# Designing a minibinder for a Clostridium CdiI domain protein

The target is a CdiI immunity protein domain-containing protein from Clostridium, and the sequence shown may be just one domain of it.

Target: MEQNNKIVYFFDSYYLMLDYDQTLNQIVIEFIENETEETTNEIIRQMKKVLNNTESQEKALNEIITNCIEMNTTPEKMIKIIREIFNEFKSVKELS

Starting binder, 87 residues: SKELALKLKDFLKEKLEEYLKENPNDKGVDKETVLNVIEGIYEIVKKEPEFTQEPSVNALREFKDQLSDDAKKLLVRMIVEFFRQQR

Structure prediction before any mutation:
Amino acid sequence: MEQNNKIVYFFDSYYLMLDYDQTLNQIVIEFIENETEETTNEIIRQMKKVLNNTESQEKALNEIITNCIEMNTTPEKMIKIIREIFNEFKSVKELS
Amino acid sequence: SKELALKLKDFLKEKLEEYLKENPNDKGVDKETVLNVIEGIYEIVKKEPEFTQEPSVNALREFKDQLSDDAKKLLVRMIVEFFRQQR
Repeated sequence: MEQNNKIVYFFDSYYLMLDYDQTLNQIVIEFIENETEETTNEIIRQMKKVLNNTESQEKALNEIITNCIEMNTTPEKMIKIIREIFNEFKSVKELS
Repeated sequence: SKELALKLKDFLKEKLEEYLKENPNDKGVDKETVLNVIEGIYEIVKKEPEFTQEPSVNALREFKDQLSDDAKKLLVRMIVEFFRQQR
């Protein structure tokens, strides 16, 4: 899915590392260090769009959940997770 | 890059063998099925102009409906581990 594709990529490749003794701060820093600035700006844009578009929000969240390689959650939990990730990206970018 | 795609394929096969030796009772990770998906990933990524993590994860996503939850977790972890070793 090309819409929200960087969000899906983050969940598949970075978020799973929370199961292996990494914090959200650490995985966000790793993403920023290993991915291009363009990719980092795009995932921030995608998360902001999902968080702000209440009319289509549940549909977008369900599509993200379905498209992830392995994600067992609900839209209600996913929106909270995305907000937490978004805030962490903003915090890390502002401090650097 | 066919050479780097072959290295990924060999790495995934090796890690699958290690996983199955350590987890002989995990019926969700079927060796033949996972080996076929590994070959499918190789066929996709060998055609990629840039051999990086995102195209390889995208390739796995194409086969996810053929895989159990355990097999999906294993394969994505192995792909991520391969690319972390390259950094």

The target's site is mostly helical, including K6, Y9, D12, S13, L16, M17, T66 and N67, with a loop that supplies C68, I69 and E70. The binder faces it with helices 3 and 4. Every structure and binding verdict here comes from calculation, not experiment.

Swaps always refer to the binder. Each variant is made from, and compared with, the best design so far, called the parent.

## E54L + K64Y + R87I

What happens when these charged residues become hydrophobic or aromatic? Computed binding goes down sharply, and the variant has no reliable pose. In the parent, E54 on helix 3 forms a salt bridge with target K6 and rests on target Y9, though it lies near the like-charged target E35. Binder K64, on the same helix, hydrogen-bonds to the target backbone at T66, N67 and C68, while the terminal R87 touches target N34. Losing charged partners for K6 and that backbone may both be costly.

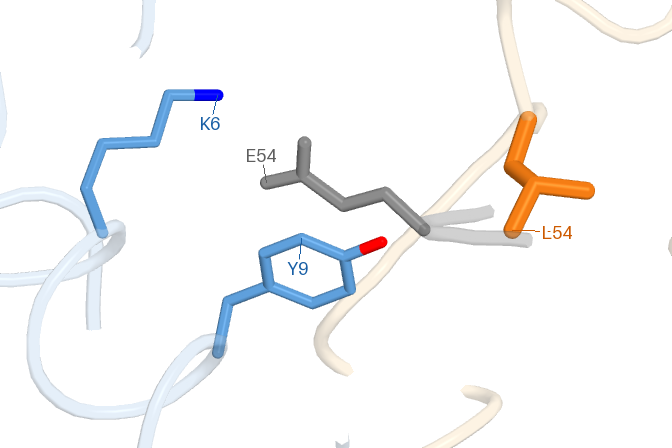
E54L near target K6 and Y9, overlaid on the parent's pose, with the old side chain gray, the new one orange and target residues blue. These views use one predicted model apiece and draw its polar contacts as dashes; the text follows the consensus of the predictions, so the two can differ.

## E54H + K72R + R87Q

How does a set of polar replacements fare? The calculation strongly disfavors it and cannot place the binder with confidence. Histidine lacks the negative charge that pairs with target K6. Binder K72, on helix 4, lies against target I69, hydrogen-bonds to its backbone and forms a salt bridge with target E70. Arginine keeps the charge but changes the reach and shape, which may matter here.

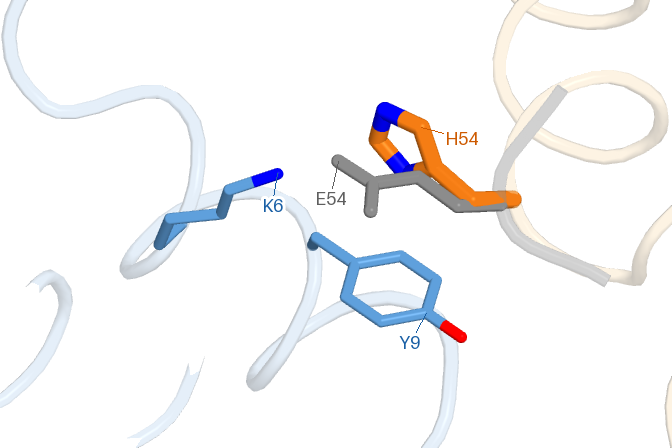
E54H beside target K6 and Y9, overlaid on the parent's pose.

## L60R + R77E + V80Y

Where does this combination rank? It ranks far worse, with no dependable pose. In the parent, L60 on helix 3 sits against target I69. On helix 4, R77 leans on and hydrogen-bonds to target Y20, and V80 meets target S13. A charge beside I69, a reversed charge near Y20 and a bulky ring at S13 are all plausible liabilities.

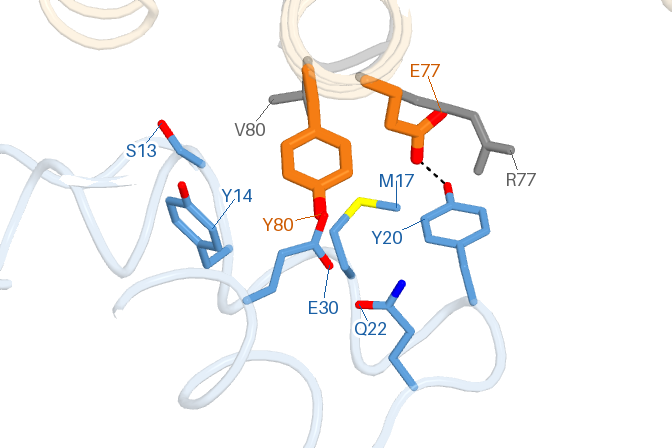
V80Y and R77E among target S13, Y14, M17, Y20, Q22 and E30.

## E54Y + R61A + K64R

What comes of these swaps along helix 3? Computed binding drops steeply, and the binder's position becomes uncertain. The parent's R61 forms a salt bridge with target D12, hydrogen-bonds to the backbone of target N67 and lies against target I69. Alanine is too short and nonpolar to fill that role, and tyrosine at 54 cannot keep the salt bridge to target K6.

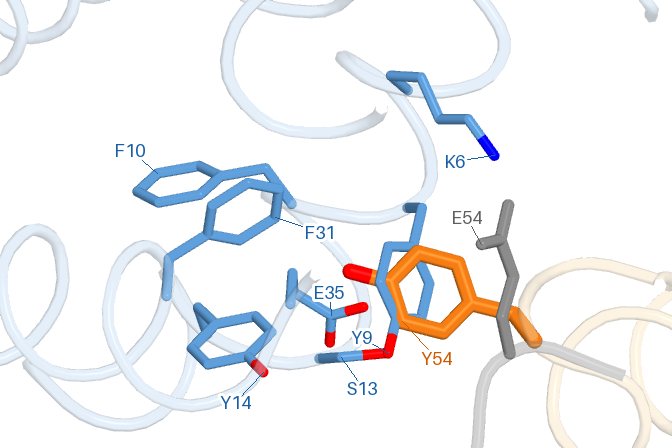
E54Y overlaid on the parent's pose, near target K6, Y9, F10, S13 and Y14.

## D69A + K72F + K73D + V80Q

How does the calculation judge this version of helix 4? It is heavily disfavored, and no trustworthy pose emerges. Binder D69, K72 and K73 all contact target E70 in the parent. Alanine removes the like charge at 69, but phenylalanine rules out the salt bridge from 72, and aspartate brings a new negative charge to 73. That exchange probably suits an acidic neighbor poorly.

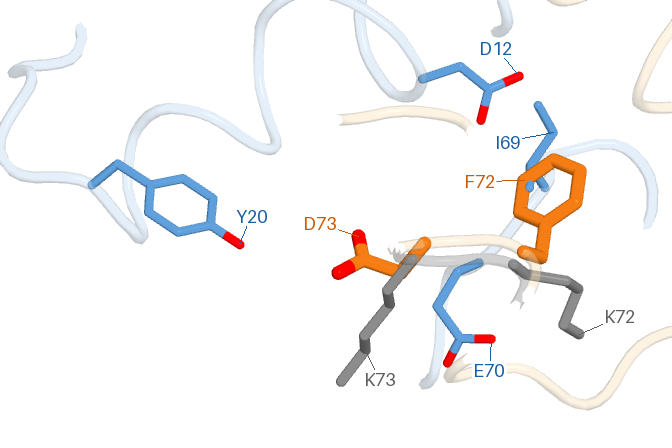
K72F and K73D overlaid on the parent's pose, with target D12, Y20, I69 and E70.

## R61K + K72L + R87I

What is the effect of lysine at 61 with hydrophobic residues at 72 and 87? The variant ranks worse. Binder K61 preserves arginine's contacts with target D12, N67 and I69. Binder L72 still meets target I69 but loses the backbone hydrogen bond and the salt bridge to target E70, which binder K73 now pairs with instead.

Elsewhere in the binder, I87 leaves target N34, L60 leaves target I69, and K64 loses its bonds to the target backbone at T66 and N67. A looser hold around the target's loop may explain the decline.

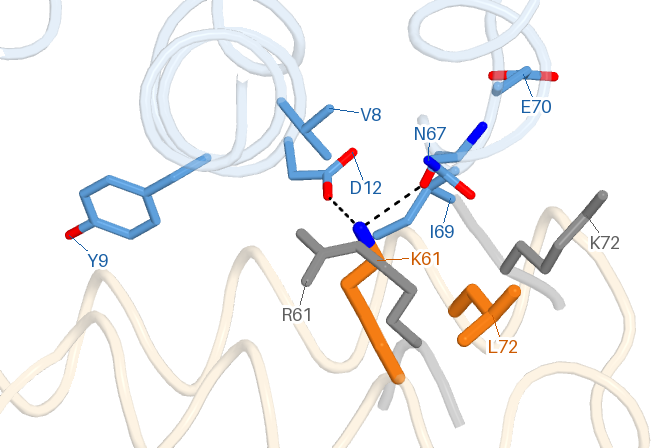
R61K and K72L with target V8, Y9, D12, N67, I69 and E70.

## E54W + L60S + V76H

How do these changes in size and polarity play out? Computed binding falls a long way, leaving no credible pose. The parent's L60 and V76, on helices 3 and 4, both touch target I69, and V76 also meets target L16. Serine and histidine likely make poorer partners for these oily side chains, while tryptophan removes the charge facing target K6.

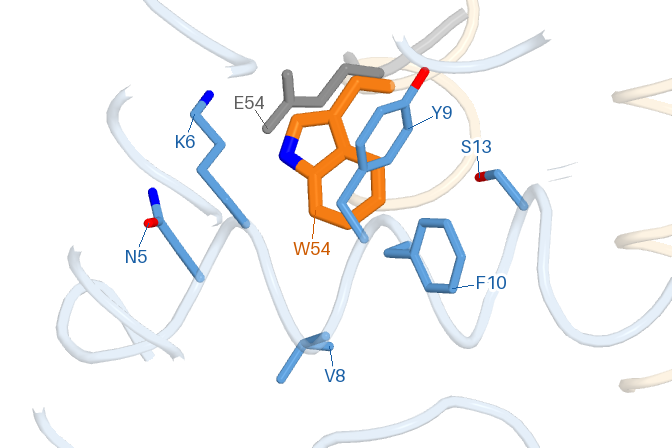
E54W overlaid on the parent's pose, near target N5, K6, V8, Y9, F10 and S13.

## R61L + R77E + R87S

What follows from replacing these arginines? The variant ranks much worse and has no well-defined placement. Leucine at 61 could cover target I69 but cannot pair with target D12. The swaps also remove the arginines that meet target Y20 and N34, and they make the binder more negative against an already acidic target, a possible further cost.

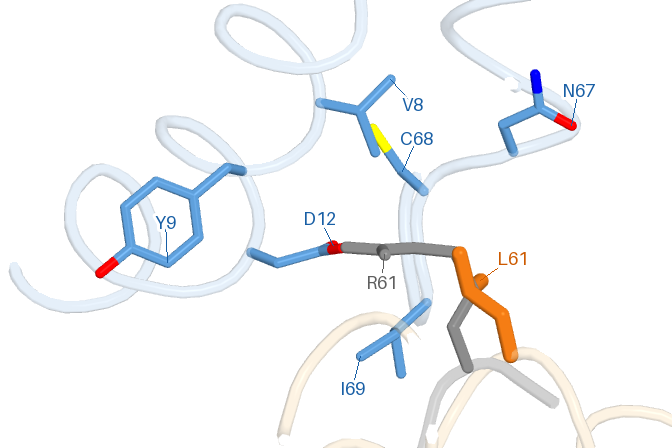
R61L overlaid on the parent's pose, with target V8, Y9, D12, N67, C68 and I69.

## L60W + D69E + R87Y

How do larger side chains fare at these positions? The calculation disfavors them by a wide margin. Binder W60 stays on target I69, but binder E69 leaves target E70 and only grazes I69, and Y87 loses target N34. Although binder K73 gains a salt bridge to target E70, R61 comes off target I69 and K64 loses its backbone bonds to target T66 and N67. The large indole ring may crowd its neighbors on helix 3.

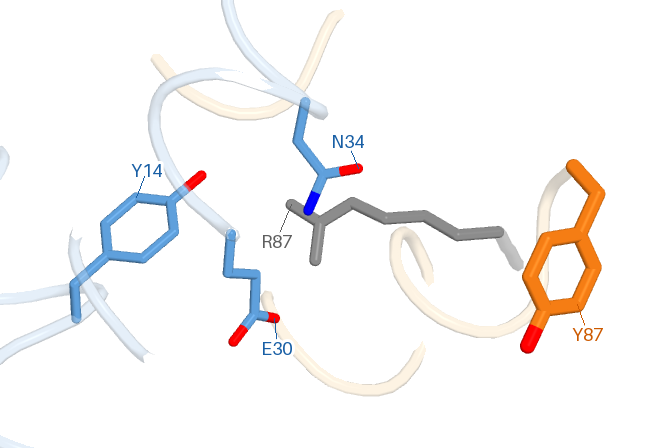
R87Y with target Y14, E30 and N34.

## D69S + K73I + R77K

What does this combination do for helix 4? Computed binding goes up, and the variant becomes the parent. Binder S69 hydrogen-bonds to target E70, where aspartate had put two negative charges close together. Binder I73 gives up lysine's contact with E70, and K77 trades target Y20 for packing against target M17. Binder R84 also loses its contacts with target M17 and Q22. Relief of repulsion at E70 is a reasonable explanation, though no swap is tested alone.

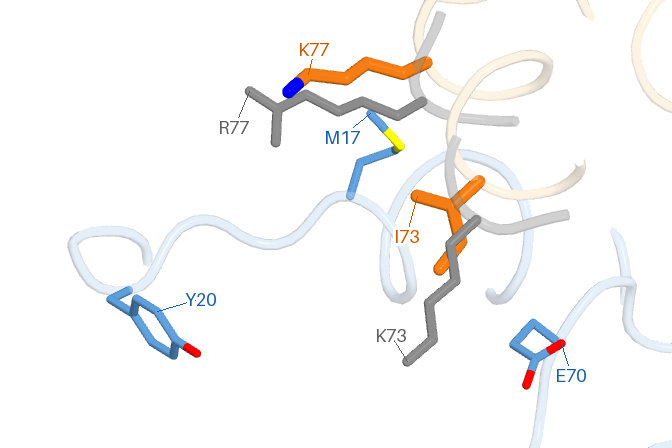
R77K and K73I with target M17, Y20 and E70.

## D65N + V80I + R84K + Q86N

Where do these conservative swaps leave the design? It ranks better, and all of them are carried forward. In the parent, V80 only brushes target S13 and M17. The larger isoleucine settles against both, and binder V76 also gains contact with M17. Binder K84 loses arginine's salt bridge to target E30, while binder positions 65 and 86 make no lasting contact before or after. Fuller packing around target M17 may outweigh the lost charge pair.

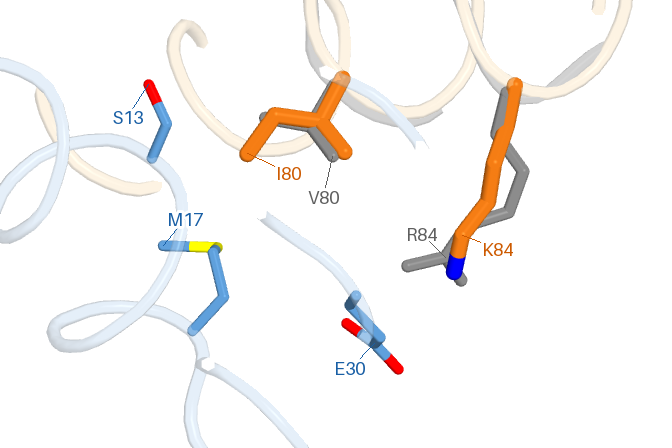
V80I and R84K with target S13, M17 and E30.

## G28D + P49G + Q66L

What happens with two loop swaps and one on helix 3? The variant is strongly disfavored, and its pose is unresolved. None of these binder positions holds a contact with the target in the parent, so contacts do not explain the result. Trading a rigid proline for a flexible glycine could unsettle the binder's own shape.

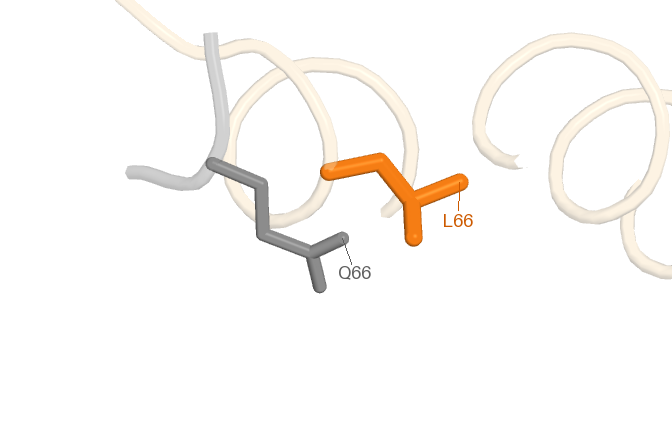
Q66L overlaid on the parent's pose, with no target residue close enough to draw.

## E17D + G28D + P55K

How does G28D fare alongside swaps on helices 1 and 3? This variant is favored by the calculation and takes over as the parent. None of the changed residues has a persistent target contact, before or after, so the contacts offer no reason for the gain. G28D is tolerated in this company, which suggests it was not solely responsible for the previous result.

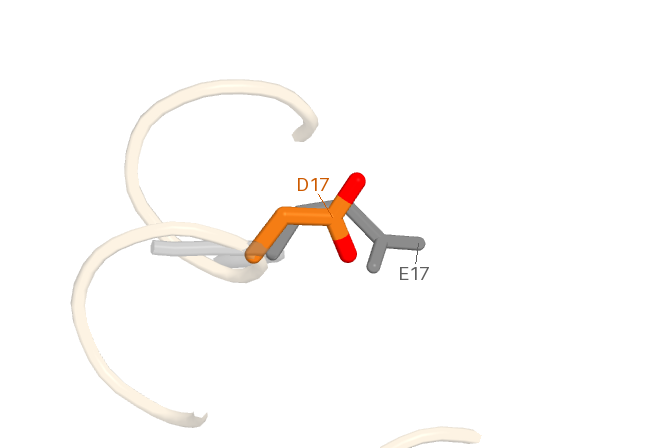
E17D, with no target residue close enough to draw.

## Q53L + K64R + R87K

What comes of leucine at 53 and an exchange of basic residues? Computed binding goes down a great deal. On helix 3, Q53 hydrogen-bonds to target Y9 in the parent. Leucine only skims that ring, and binder V57 loses contact with it too. Binder R64 keeps the backbone bond to target T66 and packs against target N67 and I69, but lacks lysine's backbone bonds to N67 and C68. Binder K87 leaves target N34. Keeping a charge, it seems, need not keep the fit.

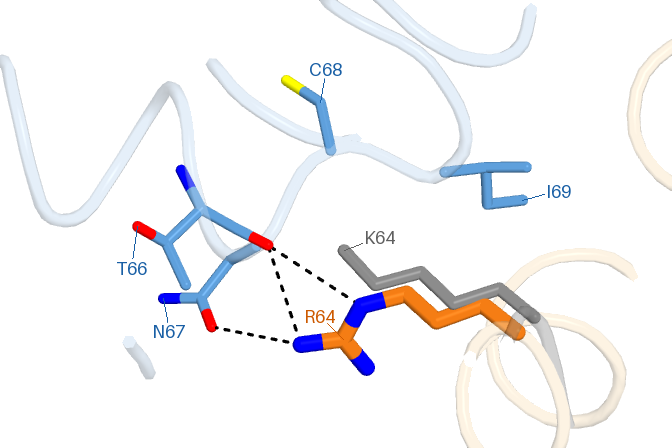
K64R with target T66, N67, C68 and I69.

## E14K + S56A + D70T

How do these swaps on helices 1, 3 and 4 compare with the parent? The ranking is about the same, so the parent stays. Neither the old nor the new binder residues engage the target steadily, which is consistent with the lack of change.

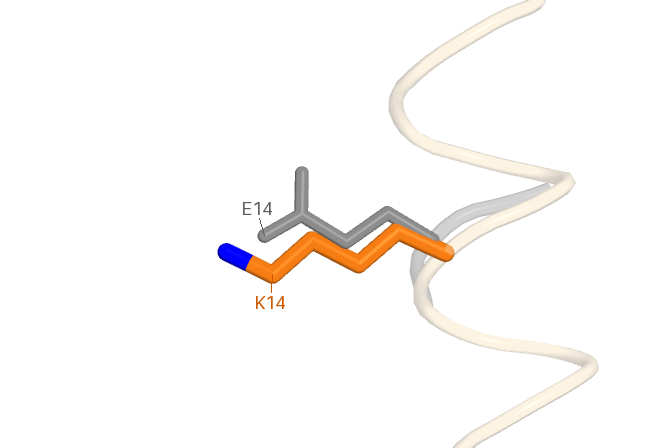
E14K, with no target residue close enough to draw.

## L6E + P24G + I80L + Q85E

What is the result of leucine at 80 with these accompanying swaps? Computed binding is essentially unchanged, and the parent is retained. Binder L80 meets target S13 and M17 just as isoleucine does, and V76 picks up a contact with target L16. The other swapped positions remain without steady target contacts. Either branched side chain appears to suit position 80.

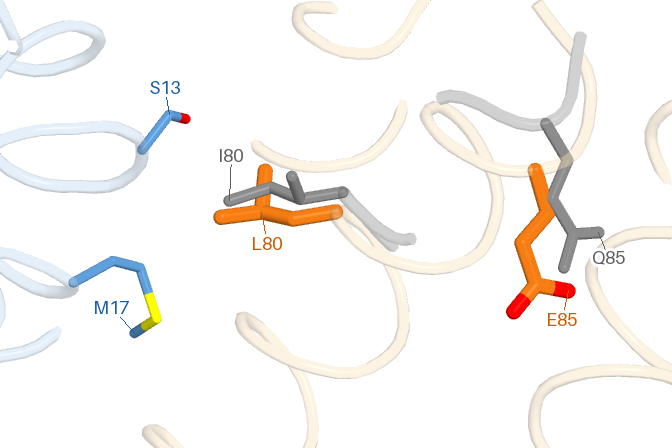
I80L and Q85E with target S13 and M17.

## Q53R + I80Y + R87Y

How does arginine at 53 fare with two new tyrosines? The variant ranks worse. Binder R53 exchanges the hydrogen bond to target Y9 for bonds to target Y14 and the backbone of target S13. Binder Y80 keeps target M17 but loses S13, Y87 leaves target N34, and V76 comes off target I69. The new hydrogen bonds apparently fail to make up for the lost packing.

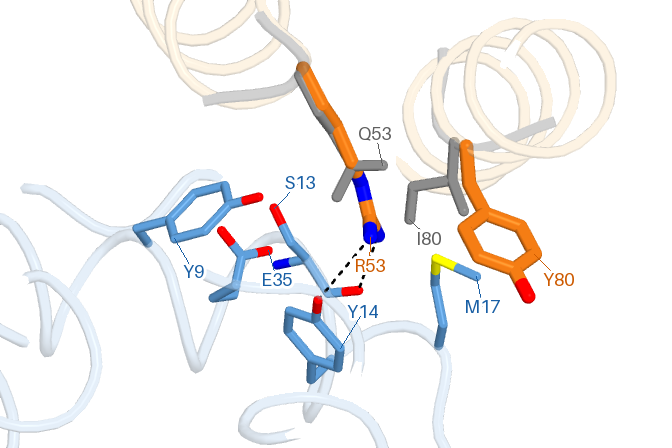
Q53R and I80Y with target Y9, S13, Y14, M17 and E35.

## The resulting design and what the predictions favor

The best design carries E17D + G28D + P55K + D65N + D69S + K73I + R77K + V80I + R84K + Q86N. It ranks far better than the start, and its interface is predicted with confidence.

Final binder: SKELALKLKDFLKEKLDEYLKENPNDKDVDKETVLNVIEGIYEIVKKEPEFTQEKSVNALREFKNQLSSDAKILLVKMIIEFFKQNR

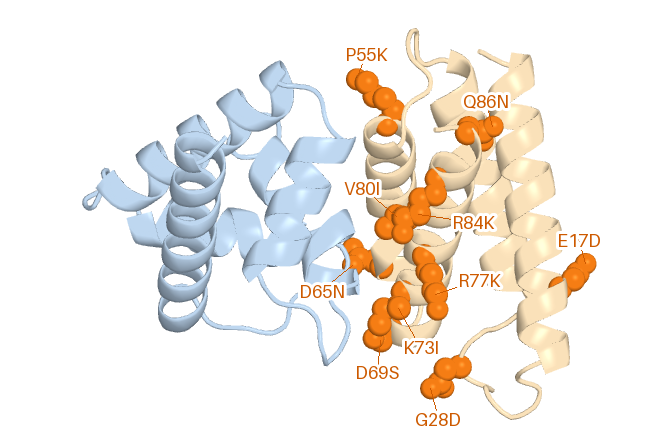
The whole final complex, with the target pale blue, the binder pale orange and side chains that differ from the start as orange spheres.

Since swaps always come in groups, the preferences at single positions are inferences. On helix 3, the predictions favor Q53 hydrogen-bonding to target Y9, with V57 against the same ring. They also favor an acidic residue at 54 for target K6 and a basic one at 61 for target D12.

Around the target's loop, they favor lysines at binder positions 64 and 72 to bond with the backbone, with K72 also pairing with target E70. A small, neutral hydrogen-bonding residue at binder position 69 appears to suit E70 as well.

Medium-sized aliphatic side chains supply the packing: binder L60 and V76 on target I69, I73 on target L16 in the final model, and isoleucine or leucine at 80 on target S13 and M17. At the binder's end, arginine is the only residue tried at 87 that is seen to keep contact with target N34.

The predictions argue against large aromatic rings at binder positions 54, 60 and 80, polar replacements at 60 and 76, and acidic residues at 73 and 77. They also caution against replacing K64 or K72, even with arginine.